The target was the N-terminal SAM-like domain of a phage integrase from Arthrobacter. Its binding site lay near the end of the sequence, where two helical stretches and the loop between them presented hydrophobic side chains bordered by polar and positively charged ones.

Target sequence: MDPADLPAAAPAINEVLARFLEHCCRGRQPVTVDRYLRINEHLKLFLETRGQDHVCAEDARWLAFERQFQPYGAFCRLLRADALLAALPEFLGGSWLMPHGVDCRVQASQSSRLVHWLICRGLVDFRRQQQDLVRFRAALDARQAK

Starting design, a helical minibinder of 75 residues: SEVERRLADIHQAFRLMRIYFVKDPDDAEELDQYQSEADRLMDEVSGESDAERIRELFDQLDELLDELIEKMRGR

Here is the predicted structure of the unmutated complex.
Amino acid sequence: MDPADLPAAAPAINEVLARFLEHCCRGRQPVTVDRYLRINEHLKLFLETRGQDHVCAEDARWLAFERQFQPYGAFCRLLRADALLAALPEFLGGSWLMPHGVDCRVQASQSSRLVHWLICRGLVDFRRQQQDLVRFRAALDARQAK
Amino acid sequence: SEVERRLADIHQAFRLMRIYFVKDPDDAEELDQYQSEADRLMDEVSGESDAERIRELFDQLDELLDELIEKMRGR
Repeated sequence: MDPADLPAAAPAINEVLARFLEHCCRGRQPVTVDRYLRINEHLKLFLETRGQDHVCAEDARWLAFERQFQPYGAFCRLLRADALLAALPEFLGGSWLMPHGVDCRVQASQSSRLVHWLICRGLVDFRRQQQDLVRFRAALDARQAK
Repeated sequence: SEVERRLADIHQAFRLMRIYFVKDPDDAEELDQYQSEADRLMDEVSGESDAERIRELFDQLDELLDELIEKMRGR
């Protein structure tokens, strides 16, 4: 059995997002697919820019070390769904809100579907990520109150 | 206390499952059945003073939660 056939560790955020997009885009009209892709690129930019503030010191140090050698996409290449979930509340507010009204609304709904999908795939769960799930729900609710 | 913290964590897990997984009345009914059994076990924990018995009750609560999560993920 070659190394490529061994069971893989938990997938990195890049793979997680690619799988999620395939799921979301199935059967959708081109304009909807383009919107999902645009929002996904915005999310990846956010994660590469702000994600380190939401992870433990060990992961932040690992990320900083990797960026000295290959900075492009380091967050999404190295980190997993738990880091993605931890960062999502900030993505939903402030300066990271999408400027176009439809994109902004779909930003929230796509993020909500992403979190639901992460739970269904067993990549996060109600016992290990309780606080992050509470924070994510609070961020969604805060958007709707406005 | 540790017991109070663990009970609160279990209550929160059920609240989160209801928020994230319940889409229709059948999901709500199934979660309600598990909630009822969990509530019975948590009431027993609250009235129990023996540490070994409390641990056994939490093991049963953990098994109940694991079963529910598995069922909800399979939908």

All structures and binding outcomes described here were computed, not measured.

On the target, Val115, His116, Ile119, Cys120 and Arg121 lay in one helical stretch, Gly122, Phe126 and Arg127 in the loop, and Gln130, Leu133, Val134, Phe136 and Arg137 in the next helix. Throughout, residues numbered above 100 are the target's and the rest are the binder's. The starting binder laid helix 1 across the site, while helix 3 met the loop and Cys120. Each mutant was made from, and compared with, the best design at that point, called the parent.

The F21L mutant was predicted to bind the target about as well as the parent. In binder helix 1, Phe21 had rested against the target's His116, Ile119, Cys120 and Phe126, whereas the smaller leucine reached only Ile119 and Phe126. Meanwhile, the binder's Tyr20 gained a hydrogen bond to the backbone of Arg137, which may have offset the lost packing. The parent was retained.

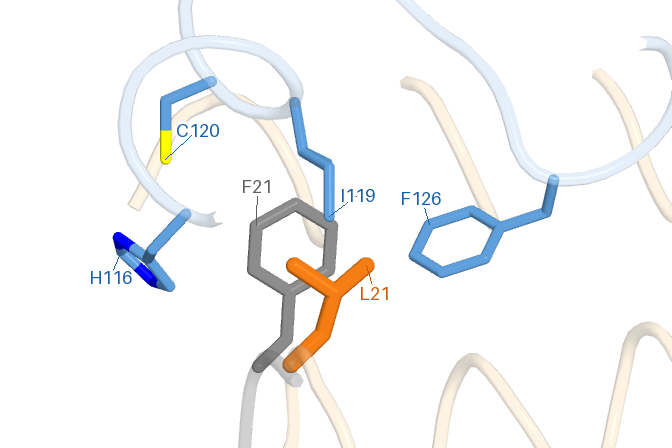
F21L, with the old side chain in gray, the new one in orange, and target residues His116, Ile119, Cys120 and Phe126 in blue. Only one of the repeated predictions is pictured each time, with dashes for its possible hydrogen bonds; the text goes by what most predictions agree on, which may be fewer bonds.

With L16E and R73D, the design was expected to be a far poorer binder than the parent. Leu16 in helix 1 had nestled among the target's Phe126, Gln130, Leu133 and Val134, and Arg73 in helix 3 had touched Cys120 and Gly122. The mutant could not be placed reliably on the target. Burying a carboxylate against hydrophobic side chains is costly, making L16E a plausible cause, but the charge reversal at position 73 could also have contributed. Neither mutation was kept.

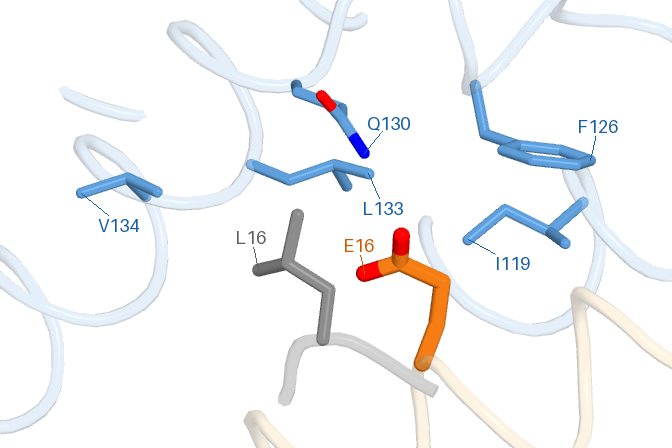
L16E, with target residues Ile119, Phe126, Gln130, Leu133 and Val134.

The binder carrying E63A and D66Y, both in helix 3, outperformed the parent in predicted binding. Position 63 had no lasting contact with the target before or after. Asp66 had formed a salt bridge with the target's Arg127, which tyrosine gave up without finding a steady partner. Further along the helix, Arg73 gained a hydrogen bond to the backbone of Ile119. Removing two acidic side chains may have eased repulsion within this acid-rich helix and let it settle differently, though neither mutation could be credited alone. The double mutant became the parent.

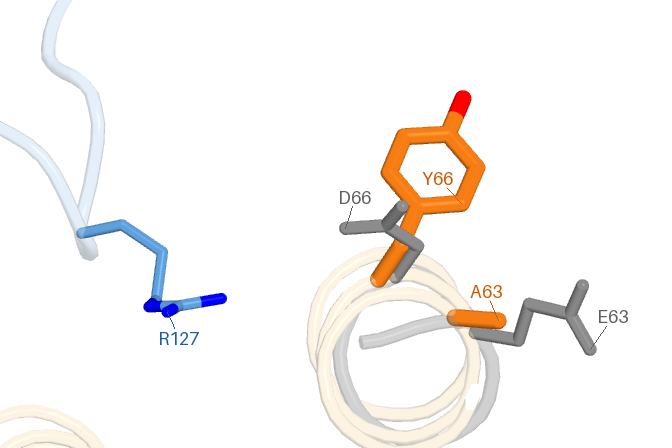
D66Y and E63A, with target residue Arg127.

The modelled consequence of Q12K was greatly weakened binding. Gln12 in helix 1 had lain against the target's Gln130 and Val134, and with lysine there, no dependable bound arrangement emerged. A longer, charged side chain probably fitted poorly where a neutral amide had sat close to the target. The mutation was dropped.

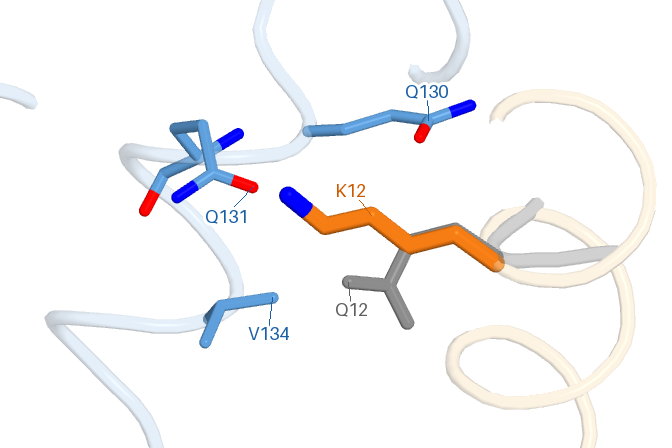
Q12K laid onto the parent's pose, with target residues Gln130, Gln131 and Val134.

Predicted affinity for the R73M mutant went down. In the parent, Arg73 of helix 3 had leaned on the target's Ile119 and Cys120 and hydrogen-bonded to the backbone of both. Methionine, whose side chain cannot donate such bonds, kept only the packing against Cys120. This end of the target helix seemed to favor a donor for its backbone carbonyls, and arginine stayed.

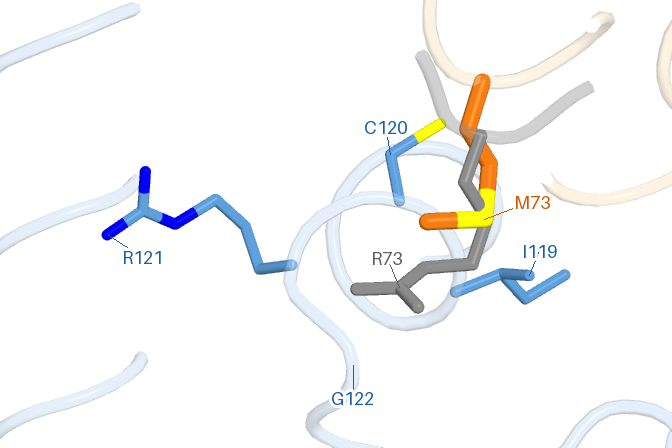
R73M, with target residues Ile119, Cys120, Arg121 and Gly122.

The F21L mutant, now made on the parent carrying E63A and D66Y, was predicted to bind better. Phe21 had touched the target's Ile119 and Phe126, while leucine touched only Phe126. The binder's Tyr20 again gained its hydrogen bond to the Arg137 backbone, and Arg73 lost its bond to the Ile119 backbone. Phenylalanine was already doing less here than in the starting design, so the trade may have cost less. The same mutation thus fared differently in a different background, and this time it was carried forward.

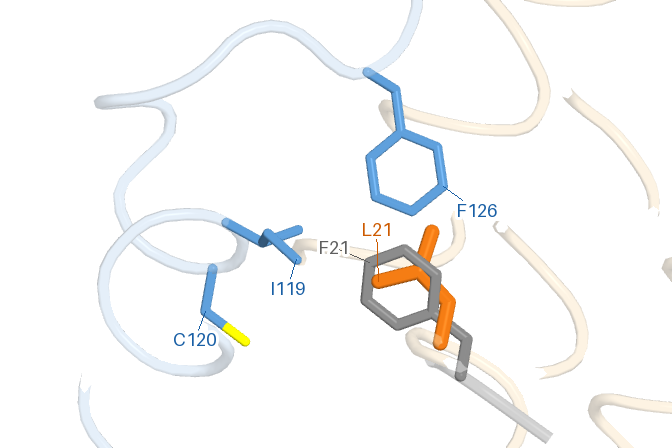
F21L, with target residues Ile119, Cys120 and Phe126.

With Y34E, the design was expected to be a better binder than the parent. Position 34 lay in helix 2, and neither tyrosine nor glutamate engaged the target consistently, so the contacts did not explain the gain. A longer-range attraction to the site's arginines was one possibility. The mutant became the new parent.

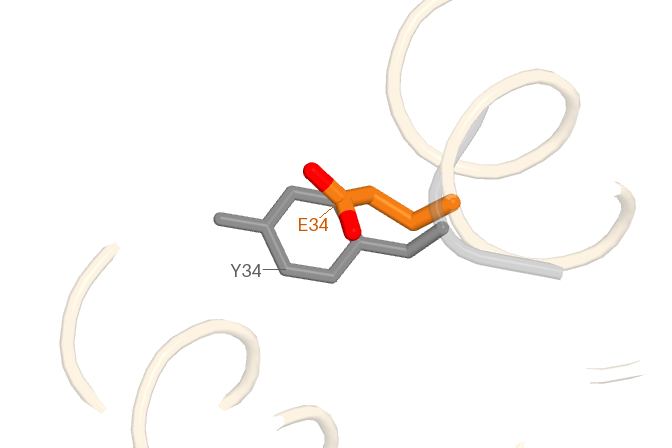
Y34E, with no target residue near enough to be drawn.

The binder carrying Y20F and M72L fell short of the parent in predicted binding. In helix 1, Tyr20 had set its ring against the target's Val115, His116, Ile119, Leu133 and Phe136 and hydrogen-bonded to the backbone of Leu133 and Arg137. Phenylalanine preserved the packing but, lacking the hydroxyl, lost those bonds. A hydrogen bond appeared between the backbone of the binder's Ala13 and Gln130, and position 72 in helix 3 had no stable contact in either form. The missing hydroxyl was the likelier cause, although the pair did not isolate it. Both mutations were discarded.

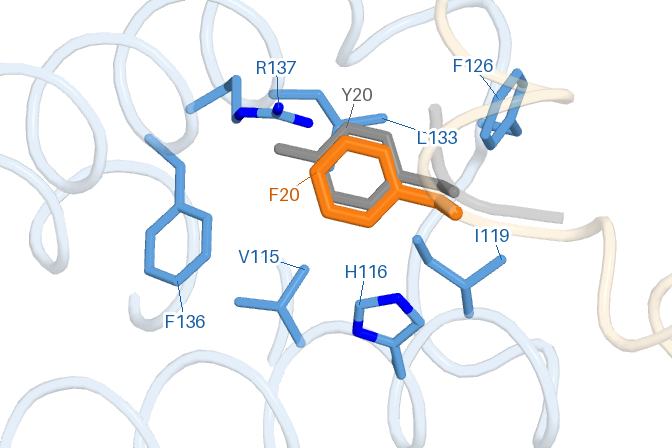
Y20F, with target residues Val115, His116, Ile119, Phe126, Leu133, Phe136 and Arg137.

The computed effect of Q12E was much weaker binding. The binder's Gln12 had rested on the target's Gln130, and the glutamate mutant found no convincing position on the site. Glutamate is nearly the same shape as glutamine, so this result, together with Q12K, suggested that the position tolerated charge of either sign poorly. Gln12 was retained.

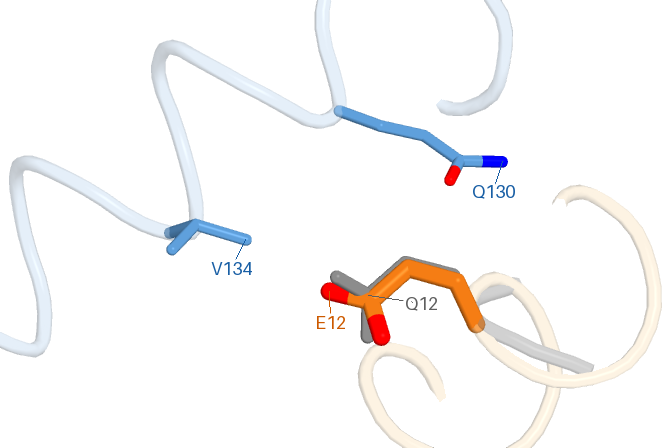
Q12E laid onto the parent's pose, with target residues Gln130 and Val134.

Predicted affinity for the R15A mutant stayed about the same. Although Arg15 belonged to helix 1, neither it nor the alanine held a contact with the target. Its long, charged side chain appeared dispensable, and the parent was left as it was.

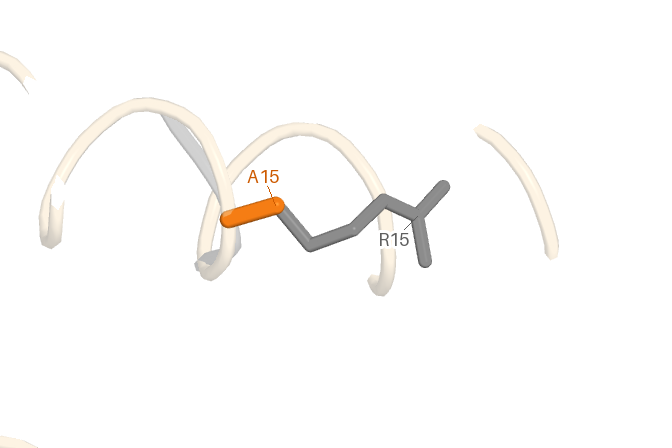
R15A, with no target residue close enough to appear.

The G47A mutant was also predicted to bind about as well as the parent. Position 47 in helix 2 made no persistent contact with the target as either residue. Alanine generally stabilizes a helix more than glycine does, but any such benefit did not show in the outcome, and the mutation was not adopted.

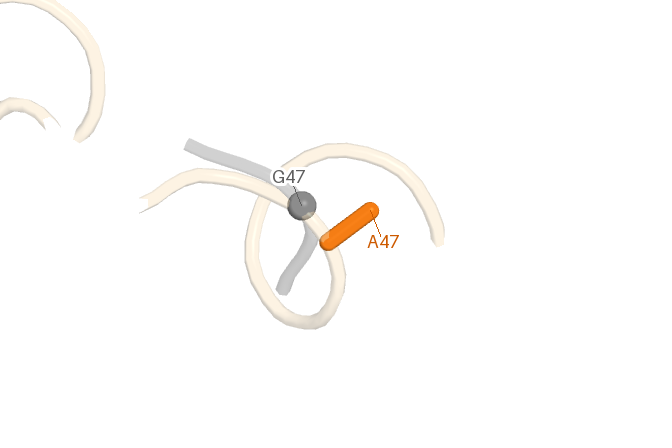
G47A, with no target residue within drawing distance.

With I69N, the design was expected to be a much poorer binder. Ile69 in helix 3 had covered Phe126 and Arg127 in the target's loop, whereas asparagine met only Phe126. Other binder contacts shifted too: Leu21 reached Ile119 and Arg73 packed against Cys120, but Leu16 left Val134 and Tyr20 lost its bond to the Arg137 backbone. A polar amide probably made a poor partner for the aromatic ring, with effects that spread to helix 1. Isoleucine stayed.

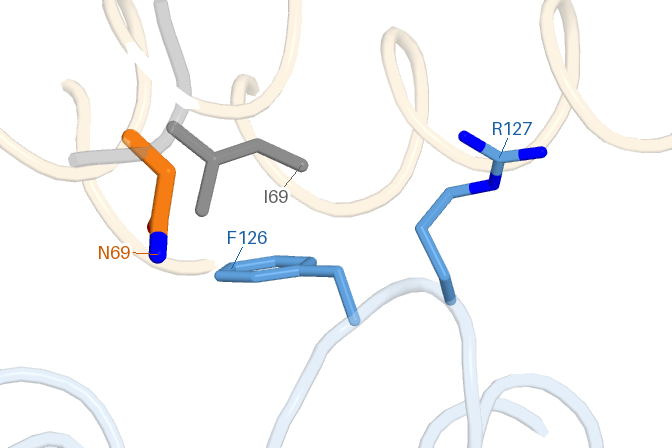
I69N, with target residues Phe126 and Arg127.

The binder carrying D9W fell far below the parent in modelled binding. Asp9 in helix 1 had hydrogen-bonded through its backbone to the target's Gln130. Tryptophan kept that bond and added packing against the same residue, but Tyr20 lost its bond to the Arg137 backbone. The bulky ring may have nudged the helix out of place, or the lost negative charge may have mattered near the target's Arg127. Despite the added contact, the mutation was rejected.

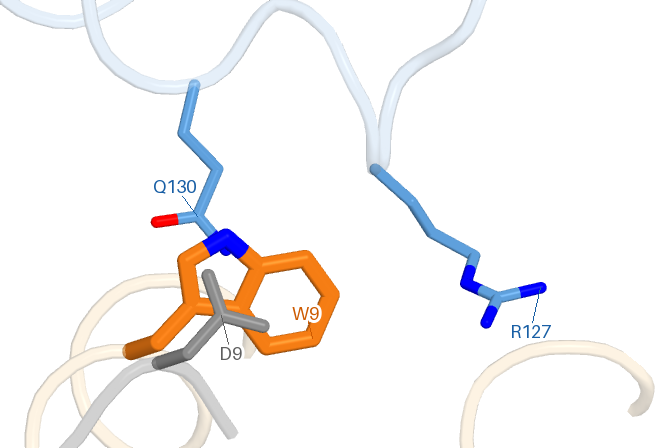
D9W, with target residues Arg127 and Gln130.

The predicted consequence of Y20F with Q35K was weakened binding. Phe20 again preserved the ring's packing and lost the bonds to the target backbone at Leu133 and Arg137, although its own backbone now bonded to His116. The binder's Arg73 came away from Gly122, and position 35 in helix 2 had no regular partner on the target before or after. Y20F was never tested alone, but two declines with different companion mutations pointed to the tyrosine hydroxyl. The parent remained unchanged.

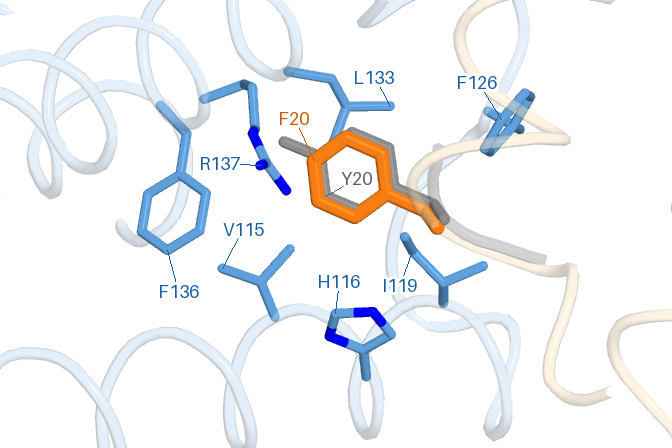
Y20F, alongside the target's Val115, His116, Ile119, Phe126, Leu133, Phe136 and Arg137.

Predicted affinity for the mutant combining L16T and I19R dropped sharply. In helix 1, Leu16 had sat among the target's Phe126, Gln130, Leu133 and Val134, and Ile19 had lain against Arg137. No trustworthy complex was obtained for the mutant. The shorter, more polar threonine may have left the hydrophobic patch poorly covered, and arginine may have been repelled by Arg137. The two effects could not be separated, and neither mutation was kept.

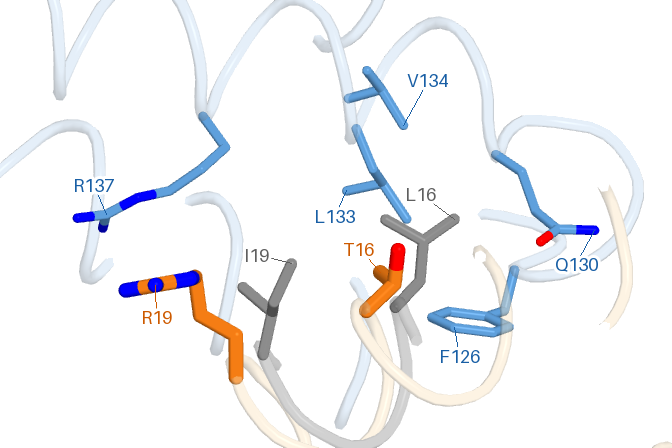
L16T and I19R, with target residues Phe126, Gln130, Leu133, Val134 and Arg137.

The L21K mutant was computed to bind far worse. The binder's Leu21 had touched the target's Phe126, and with lysine the binder's placement became uncertain. Since both phenylalanine and leucine had been accommodated here, the likely difficulty was a charged group beside a hydrophobic surface. Leucine was retained.

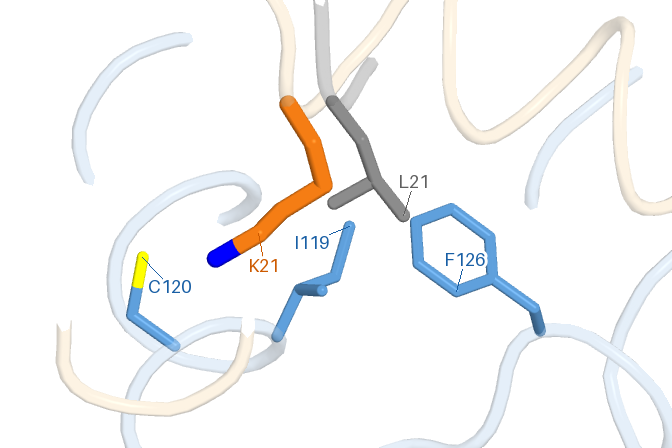
L21K, with target residues Ile119, Cys120 and Phe126.

With M17Q, the design was expected to be a poorer binder than the parent. Glutamine in helix 1 still met the target's Phe126, as methionine had, but in helix 3 Leu65 lost contact with Arg127 and Arg73 with Gly122. An amide of similar length probably replaced methionine's nonpolar surface imperfectly and disturbed the seating of the neighboring helix. The mutation was set aside.

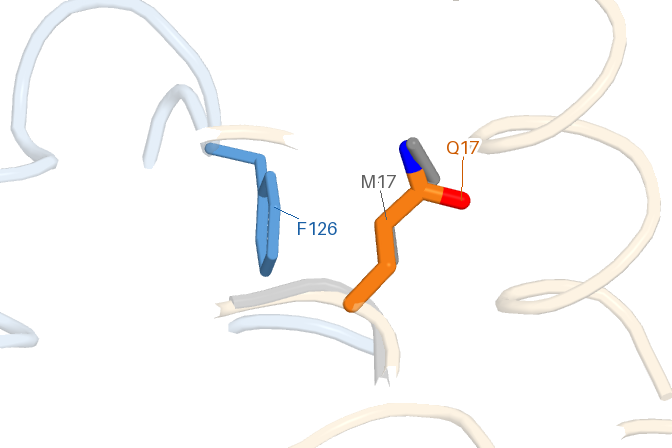
M17Q, with target residue Phe126.

The binder carrying L65Q trailed the parent by a wide margin in predicted binding. Leu65 in helix 3 had pressed against the target's Arg127, which glutamine only grazed, and Tyr20 lost its bond to the Arg137 backbone. Arginine has a hydrocarbon stem beneath its charged tip, and leucine may have suited that surface while helping to hold the binder's helices in position. The parent was kept.

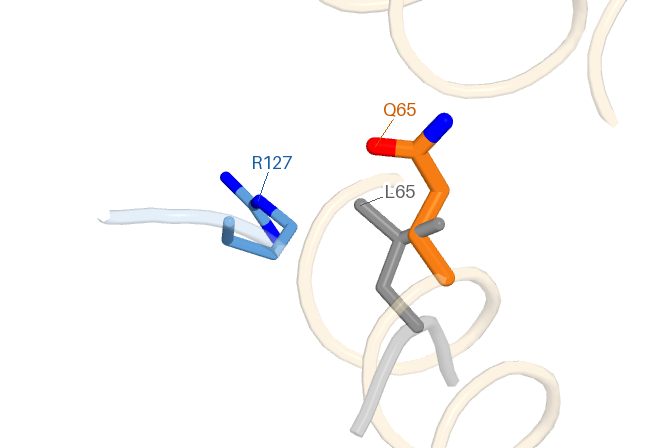
L65Q, with target residue Arg127.

The best design overall carried F21L, Y34E, E63A and D66Y. It was predicted to bind far better than the starting design, and its interface was modelled with confidence.

Final sequence: SEVERRLADIHQAFRLMRIYLVKDPDDAEELDQEQSEADRLMDEVSGESDAERIRELFDQLDALLYELIEKMRGR

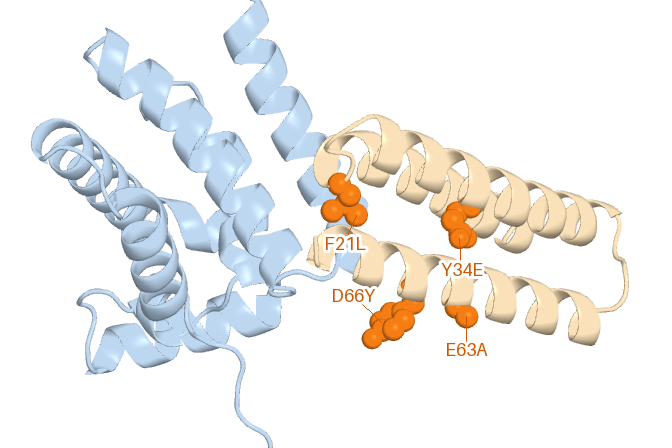
The whole final complex, with the target in pale blue, the binder in pale orange and the side chains that differ from the start as orange spheres.

For this target, the predictions favored hydrophobic cover around Phe126, supplied by the binder's Leu16, Met17, Leu21 and Ile69, with leucine preferred to phenylalanine at position 21 once helix 3 had changed. They favored tyrosine at position 20, its ring set between the target helices and its hydroxyl available to the backbone of Leu133 and Arg137, with Ile19 alongside against Arg137. Near the target's Gln130, they preferred neutral glutamine at position 12 and aspartate over tryptophan at position 9. In helix 3, the favored design met Arg127 with nonpolar Leu65 and Ile69 and a salt bridge from Asp62, while Arg73 donated a hydrogen bond to the Cys120 backbone.

Positions without steady target contacts were worth varying, since predicted gains came from position 34 and from 63 and 66 together, although alanine at 15 or 47 made little difference. The predictions argued against charge at positions 12 and 21, polar replacements at 17, 65 and 69, a bulky ring at 9 and loss of the hydrogen-bond donor at 73. On the evidence of paired mutations, they also disfavored a polar or charged residue at 16 and removal of the Tyr20 hydroxyl.